# Fitting a nanobody to a sigma-70 region 4 protein

How can a binder cover exposed nonpolar side chains while accommodating the charged and polar groups beside them? This site on an RNA polymerase sigma-70 region 4 domain-containing protein from Gemmiger poses that problem. Its helices and C-terminal tail present methionine, proline, leucine and phenylalanine among arginine, glutamine and histidine.

Target sequence: METIGRKQEQALHRAELAALGRAQRKSTEPGEALPVTAADRREQVQQFLRRYRQAVAQAEDLAGEVQALRLLEDRLGSTLPPSSPALARLEQLTAQLEDQLARCLDIRAQVERVIQMVGDEQQQRILQLRYIRGMTWERIGHTLTLDERWVRRLHAKTLDSLARHMPPL

Starting nanobody: QVQLQESGGGLVQAGGSLRLSCAASAALSSFLYMGWYRQAPGKERAAAAAAFVDGTTSAADSVKGRFTISRDNAKNTVYLQMNSLKPEDTAVYYCAAKGFSLSGSKYWGQGTQVTVSS

In silico complex, binder last:
């Protein structure tokens, strides 16, 4: 029984499917439109929903850089003459962090509006816990008192429902 | 009820360019996406390009690199810049918008004819 990561196996499978899809599109004659699969439309919806947590991760990276520079400045002492490169870098990163936090708010509002398109409250709640709160499937199951496999099945059904309303591109 | 009004269609020689406009009677932020569909003679209406509320865009493979969709939120208008036009691009072009209701239909414009002569 293989104990090496299901995540590695899933990643390899997804890469294989993506490569197969690219090969099929390249082999199509000019002027012929390729069919858009249900898996492609579901993936488009999921990528949109993931944007909030991805934006938060970028904000967390920036915050870490700001904190590291502030700790370095503390060790060198606050009485040092302003070293324009170090202070300028800290100000630059701080401004980038503020811009990224504003983007996080905008993206969150957009993702929330898409989640609200789903009529079923339980399905909305699964999406909120997953894509806004960033919970693992296991924790979502515990929070909702649902079996994790059932949570994943409901999630898949919810993505399919949203995908039907995306343009077939 | 939302209304969409297209303009900018016409006759153009192959290799030429056109810009289509679609003015909406509501703020663009009220739509999940707006886009352009086209219907060539004897064919089904097909999506050509779309702009989503988050600012991302997509386009059909047949027009990728030649068609660019953009938005002007202040004017409640979506544009389709069509470059390097081919006779195969001849179609009626329809503006469409989808709101945030799963039960709601798409809103459609009346269509504007684009004819590309060889």
């Amino acid at each position: 029984m293989e104990t090496i990561g299901r995540k590695q196996e899933q990643a390899l499978h997804r890469a294989e499917l993506a490569a197969l899809g690219r090969a099929q599109r390249k082999s199509t004659e000019p002027g012929e439109a390729l069919p858009v699969t249900a898996a492609d439309r579901r993936e488009q919806v999921q990528q949109f929903l993931r944007r909030y947590r991805q934006a938060v991760a970028q904000a967390e990276d920036l915050a870490g850089e700001v904190q590291a520079l502030r700790l370095l400045e503390d060790r060198l002492g606050s009485t040092l003459p302003p070293s324009s490169p170090a202070l300028a870098r800290l100000e630059q990163l701080t401004a980038q962090l503020e811009d990224q936090l504003a983007r996080c708010l905008d993206i969150r509002a957009q993702v929330e509006r898409v989640i609200q398109m789903v009529g079923d409250e339980q399905q909305q709640r699964i999406l909120q816990l997953r894509y806004i709160r960033g919970m693992t499937w296991e924790r979502i199951g515990h929070t909702l008192t649902l079996d994790e496999r059932w949570v994943r099945r409901l999630h898949a059904k919810t993505l399919d429902s949203l995908a039907r309303h995306m343009p077939p591109l | 009820q939302v209304q969409l009004q297209e303009s900018g269609g016409g006759l153009v020689q192959a290799g030429g360019s056109l810009r289509l406009s679609c003015a909406a009677s509501a703020a663009l932020s009220s739509f999940l996406y707006m886009g352009w569909y086209r219907q060539a003679p004897g064919k089904e209406r097909a999506a050509a390009a779309a702009a989503f509320v988050d600012g991302t865009t997509s386009a059909a493979d047949s027009v990728k690199g030649r068609f660019t969709i953009s938005r002007d939120n202040a004017k409640n208008t979506v544009y389709l810049q069509m470059n390097s036009l081919k006779p195969e691009d001849t179609a009626v072009y329809y503006c469409a918008a989808k709101g945030f209701s799963l039960s709601g239909s798409k809103y459609w414009g009346q269509g504007t004819q684009v004819t590309v002569s060889s």

Residues are numbered sequentially along each chain, not by an antibody scheme. All structures and binding effects here are computed rather than measured.

Initially, the binder's L32, F100 and L102 gather around target M117, while its K98 lies against target H165. Binder residues Y33, A47, A50, F52 and S58 cover the target's tail, M166 to L169, and binder D54 forms a salt bridge with target R51. Each trial mutates the best design so far, beginning with this one.

## Trial 1: S29->R/D54->S

With S29->R/D54->S, the binder is predicted to hold the target about as strongly, but in a different pose. In CDR1, S29 makes a backbone hydrogen bond to target R113. R29 instead makes one to target R70 and forms salt bridges with target E73 and D74, although R70 brings a like charge close. In CDR2, S54 gives up target F48 and R51 for a hydrogen bond to target E98. The new arrangement offers no clear gain and is not kept.

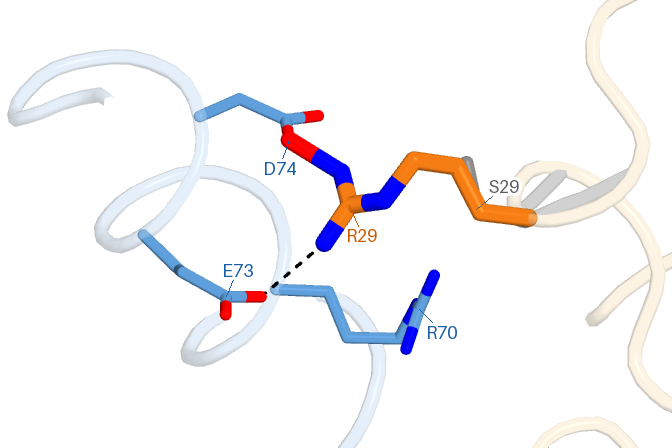
S29->R near target R70, E73 and D74, with the old binder laid onto the new pose, the old side chain gray, the new one orange and target residues blue. Each close-up shows one of several predicted models, with close polar atoms joined by dashes; the text goes by what most predictions agree on, which may be fewer bonds.

## Trial 2: F52->Y/F100->Y

The takeaway for F52->Y/F100->Y is that predicted binding deteriorates. F52 in CDR2 rests on target M166 and P167, and F100 in CDR3 on target R113, V114 and M117. Each tyrosine adds a hydroxyl that may be costly to bury, but the variant cannot be placed reliably, and either mutation could be responsible.

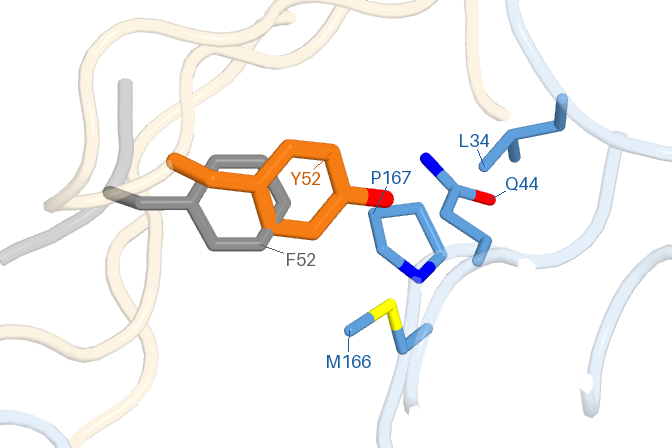
F52->Y with target L34, Q44, M166 and P167.

## Trial 3: D54->S

If D54->S is made alone, binding is expected to be poorer. Aspartate touches target F48 and pairs with the positive charge of target R51, a pairing that neutral serine cannot reproduce. No dependable pose emerges, but the loss suggests that this salt bridge helps anchor the original arrangement.

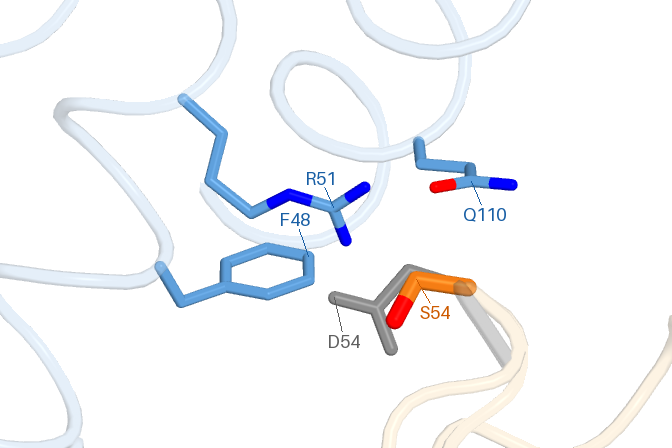
D54->S laid onto the earlier pose, with target F48, R51 and Q110.

## Trial 4: A59->E/F100->L

The binder is altered by A59->E/F100->L, and its modelled grip loosens. A59 in CDR2 only grazes target L169, whereas F100 covers target R113, V114 and M117. Leucine may cover that helical surface less well, or glutamate may be unwelcome near the nonpolar tail. The variant's uncertain geometry leaves both explanations open.

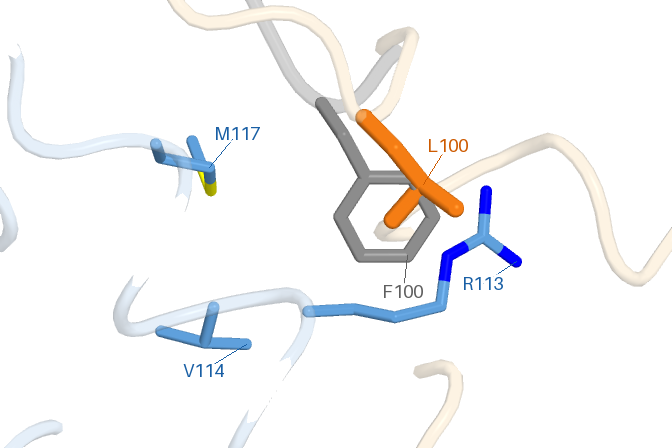
F100->L superimposed on the earlier pose, with target R113, V114 and M117.

## Trial 5: Y33->R/L102->R

Comparing Y33->R/L102->R with the best design so far, the predicted advantage goes to the existing design. Y33 in CDR1 lies over target M166 and P167, and L102 in CDR3 meets target M117 and H165. Two packing residues become positively charged at once, and without a trustworthy pose the loss cannot be assigned to either.

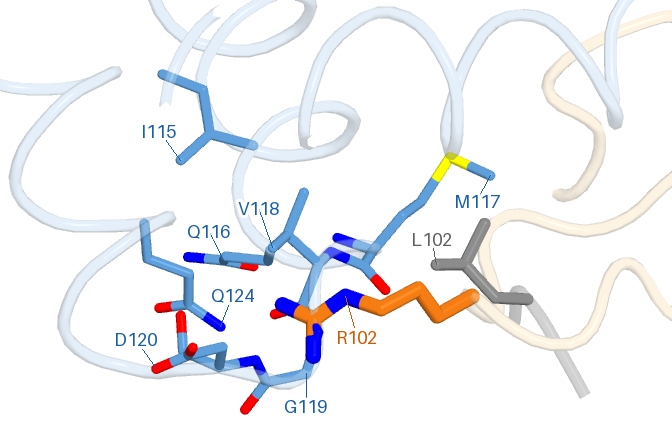
L102->R laid onto the earlier pose, with target residues including Q116, M117, V118 and G119.

## Trial 6: L32->Y/D54->T

If the binder carries L32->Y/D54->T, it is predicted to bind less strongly. Tyrosine puts a larger, more polar group where L32 of CDR1 touches target M117, while threonine removes the charge that pairs with target R51. The pose is unresolved, though trial 3 suggests that the lost charge contributes.

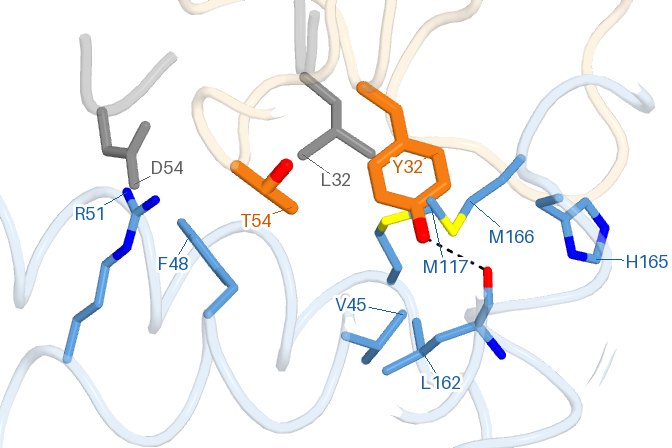
L32->Y/D54->T with target residues including F48, R51, M117 and H165.

## Trial 7: L32->H

For L32->H, the computed result is that binding deteriorates. Leucine offers a hydrocarbon surface to target M117, whereas histidine has ring nitrogens that favor water or hydrogen-bond partners. A preference for nonpolar contact here is plausible, although there is no reliable structure of the variant to support it.

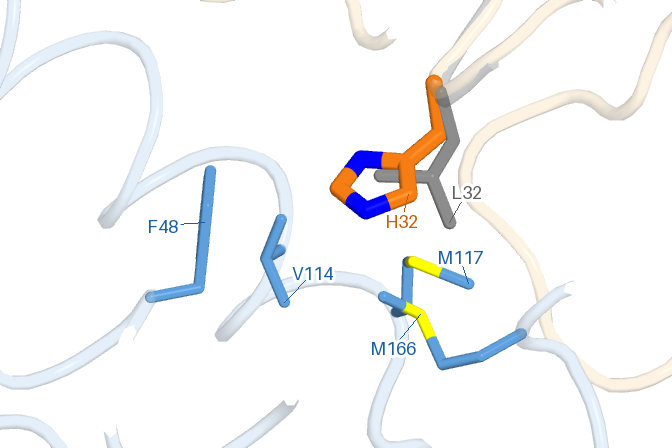
L32->H overlaid on the earlier pose, with target F48, V114, M117 and M166.

## Trial 8: K98->F/L102->A

Making K98->F/L102->A is expected to give poorer binding. Both original CDR3 residues touch target H165, and L102 also reaches target M117. A rigid ring may fit less readily than flexible lysine, while alanine offers little packing surface. The variant has no convincing placement, and the two effects cannot be separated.

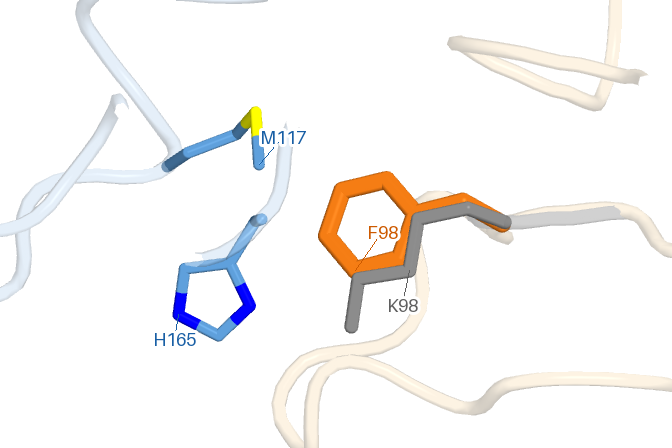
K98->F laid onto the earlier pose, with target M117 and H165.

## Trial 9: S58->G

The mutation S58->G loosens the binder's predicted grip. S58 in CDR2 sits against L169, the target's last residue. Glycine removes the side chain and makes the backbone more flexible. Either effect could matter, since the resulting pose is uncertain.

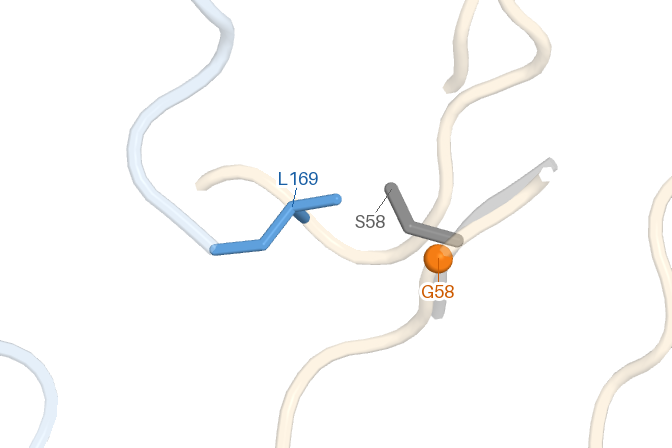
S58->G with target L169.

## Trial 10: Y33->V/S58->I

Between Y33->V/S58->I and the best design so far, the prediction favors the latter. Valine removes the ring covering target M166 and P167, while isoleucine adds branched bulk beside target L169. Both are hydrophobic, so matching the tail's nonpolar character seems insufficient. Shape may also count, although no dependable pose shows how.

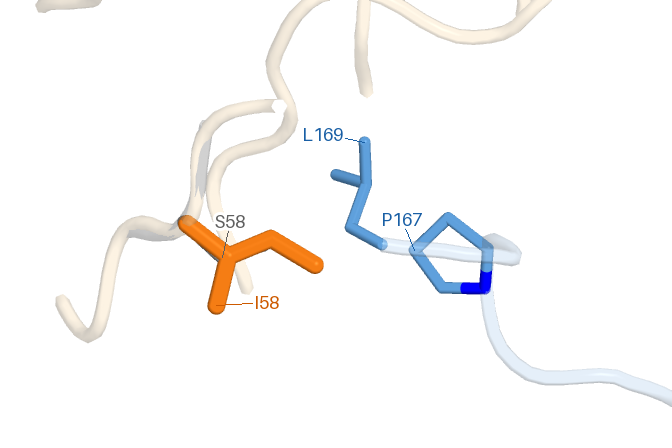
S58->I superimposed on the earlier pose, with target P167 and L169.

## Trial 11: S29->I

With S29->I, the binder is expected to hold the target less strongly. The original hydrogen bond to target R113 is a backbone contact, which isoleucine could in principle retain, and the variant's placement is unclear. The contacts do not explain this loss. The starting sequence remains the best design so far.

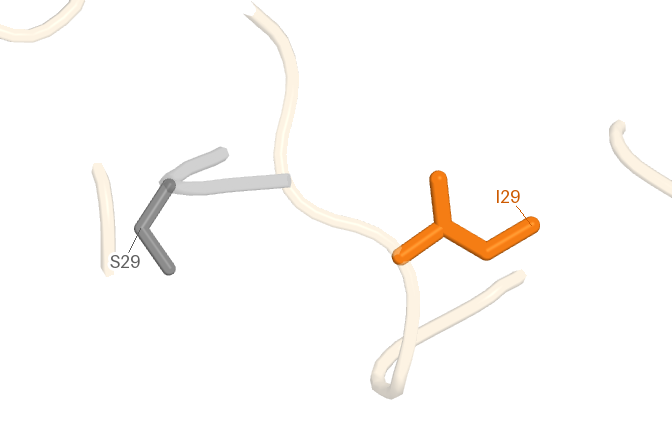
S29->I laid onto the earlier pose, with no target residue close enough to draw.

## Trial 12: S29->D/F52->L

The takeaway for S29->D/F52->L is that predicted binding improves greatly. D29 keeps the backbone hydrogen bond to target R113, while L52 retains target M166 and P167 and also touches target F48. An aliphatic side chain may fit here better than a flat ring. Aspartate may also complement the nearby arginine, although no salt bridge appears. Neither mutation is tested alone, and both are carried forward.

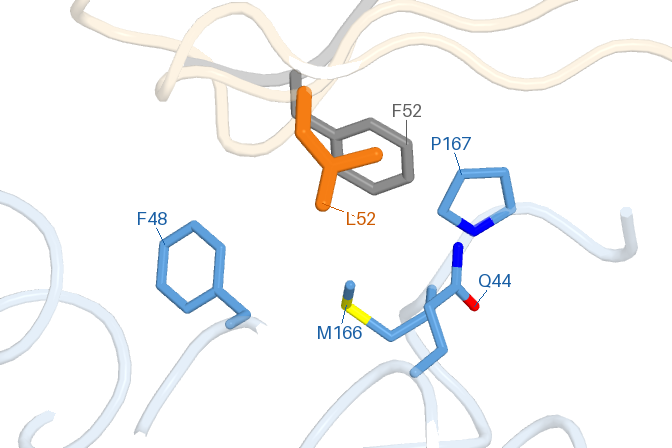
F52->L with target Q44, F48, M166 and P167.

## Trial 13: L52->I/S101->T

If L52->I/S101->T is made, binding is expected to be better. Isoleucine branches nearer the backbone than leucine, and it adds target Q44 to the contacts with F48, M166 and P167. In CDR3, T101 only brushes target M117 and H165, as serine does. The contacts hint at position 52, but an effect of threonine on the loop remains possible. Both mutations are kept.

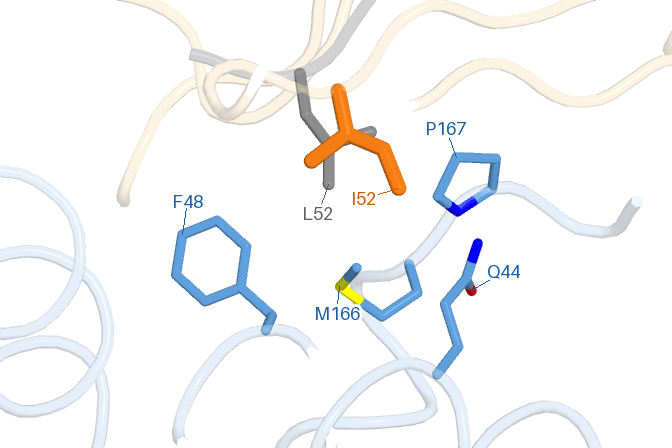
L52->I with target Q44, F48, M166 and P167.

## Trial 14: Y33->W

The binder is altered by Y33->W, and its modelled grip tightens. Tryptophan preserves the packing against target M166 and P167 and adds a hydrogen bond to the backbone of target H165. Its indole combines a broad face, well suited to methionine and proline, with an NH donor, which probably explains the gain. W33 is retained.

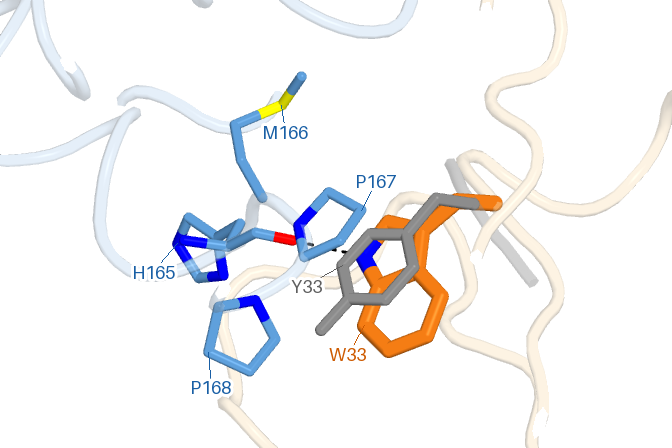
Y33->W with target H165, M166, P167 and P168.

## Trial 15: A59->Y/K98->W

Set against the best design so far, A59->Y/K98->W is at a large predicted disadvantage. Y59, like alanine, scarcely reaches target L169. K98 at this stage both touches and hydrogen-bonds to target H165. W98 keeps the packing and adds target M117, but the hydrogen bond disappears, as does binder L32's contact with H165. The bulky ring may disturb its neighbors, though Y59 could share the blame.

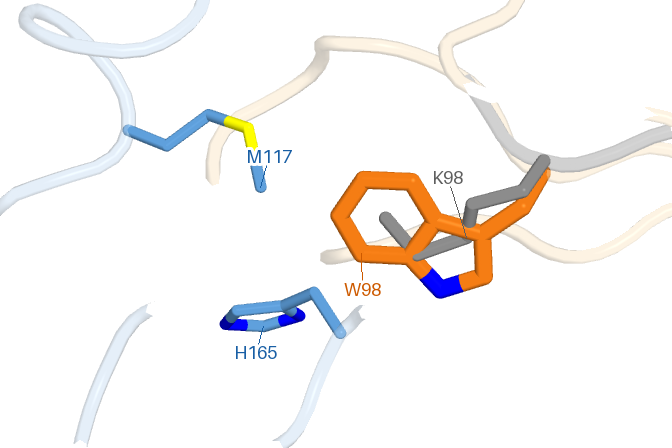
K98->W with target M117 and H165.

## Trial 16: S58->V/F100->Q

If the binder carries S58->V/F100->Q, it is predicted to bind far less strongly. Glutamine puts a polar amide in place of the ring covering target R113, V114 and M117, and valine adds a branch beside target L169. No reliable pose results. The loss agrees with earlier trials at both positions without showing which matters more.

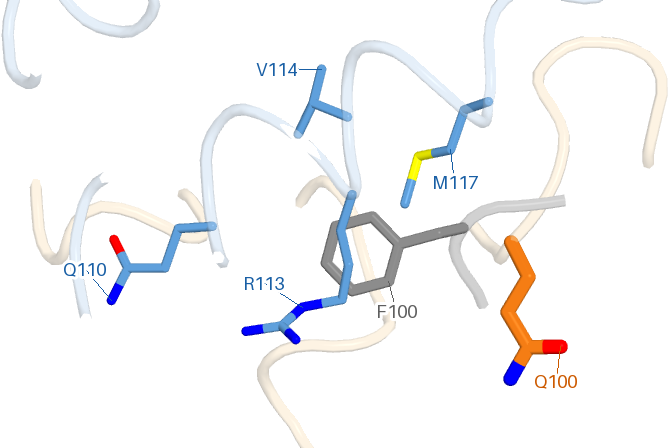
F100->Q with target Q110, R113, V114 and M117.

## Trial 17: L102->R

For L102->R alone, the computed result is that binding improves. Leucine here touches target M117 and V118. Arginine lies along target M117 and G119 and hydrogen-bonds to the backbone of target Q116. Its hydrocarbon stem and polar tip apparently outweigh the loss of binder K98's hydrogen bond to target H165, and R102 is kept. The loss in trial 5 may therefore reflect Y33->R or the different surrounding sequence.

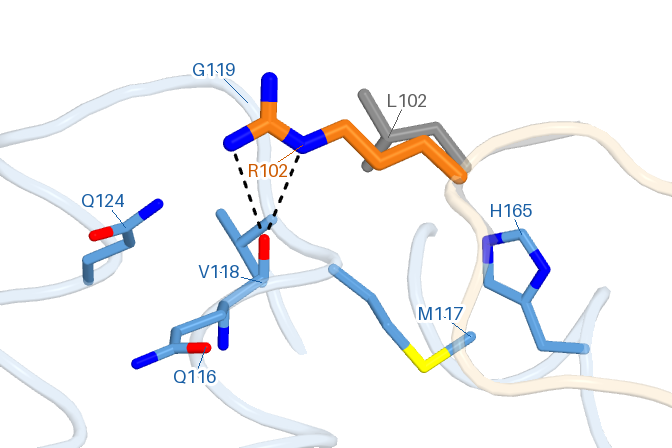
L102->R with target Q116, M117, V118, G119, Q124 and H165.

## Trial 18: S30->R/I52->L

Making S30->R/I52->L is expected to give comparable binding. Position 30 in CDR1 only skims target R113 with either side chain. L52 keeps target M166 and P167 but loses target F48, suggesting that this contact is dispensable unless R30 compensates. Neither mutation is adopted.

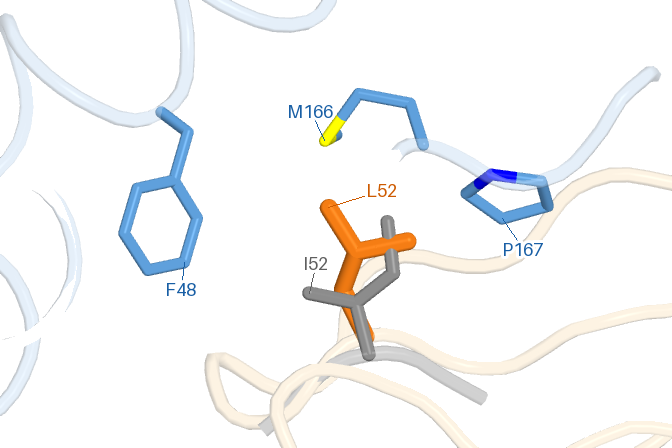
I52->L with target F48, M166 and P167.

## The resulting design: S29->D/Y33->W/F52->I/S101->T/L102->R

The best design overall comes from trial 17. It is predicted to bind far better than the starting nanobody, and its interface is modelled with confidence.

Final sequence: QVQLQESGGGLVQAGGSLRLSCAASAALDSFLWMGWYRQAPGKERAAAAAAIVDGTTSAADSVKGRFTISRDNAKNTVYLQMNSLKPEDTAVYYCAAKGFTRSGSKYWGQGTQVTVSS

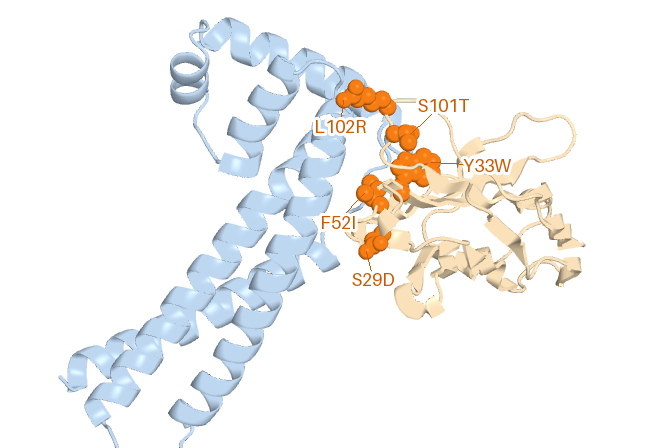
The final complex, with the target pale blue, the binder pale orange and side chains that differ from the start as orange spheres.

The predictions favor a closely fitted nonpolar center. Binder L32 and F100 cover target M117 and its surroundings, while an aliphatic residue at binder position 52, isoleucine or leucine, meets target M166 and P167. Tryptophan at position 33 covers the same pair and bonds to the target's backbone. The binder's small A47, A50 and S58 line the tail, and its V53 touches target F48 and Q110.

Around that center, they favor polar groups with specific partners: binder D54 for target R51, binder R102 for the backbone of target Q116, and binder K98 alongside target H165. The separate contributions of binder D29 and T101 remain unknown.

Single mutations argue against removing the binder's charge at position 54 and against histidine at 32, glycine at 58 or isoleucine at 29. Less directly, paired mutations suggest avoiding aromatic bulk at 98, branching at 58, loss of the ring at 33 and replacement of F100.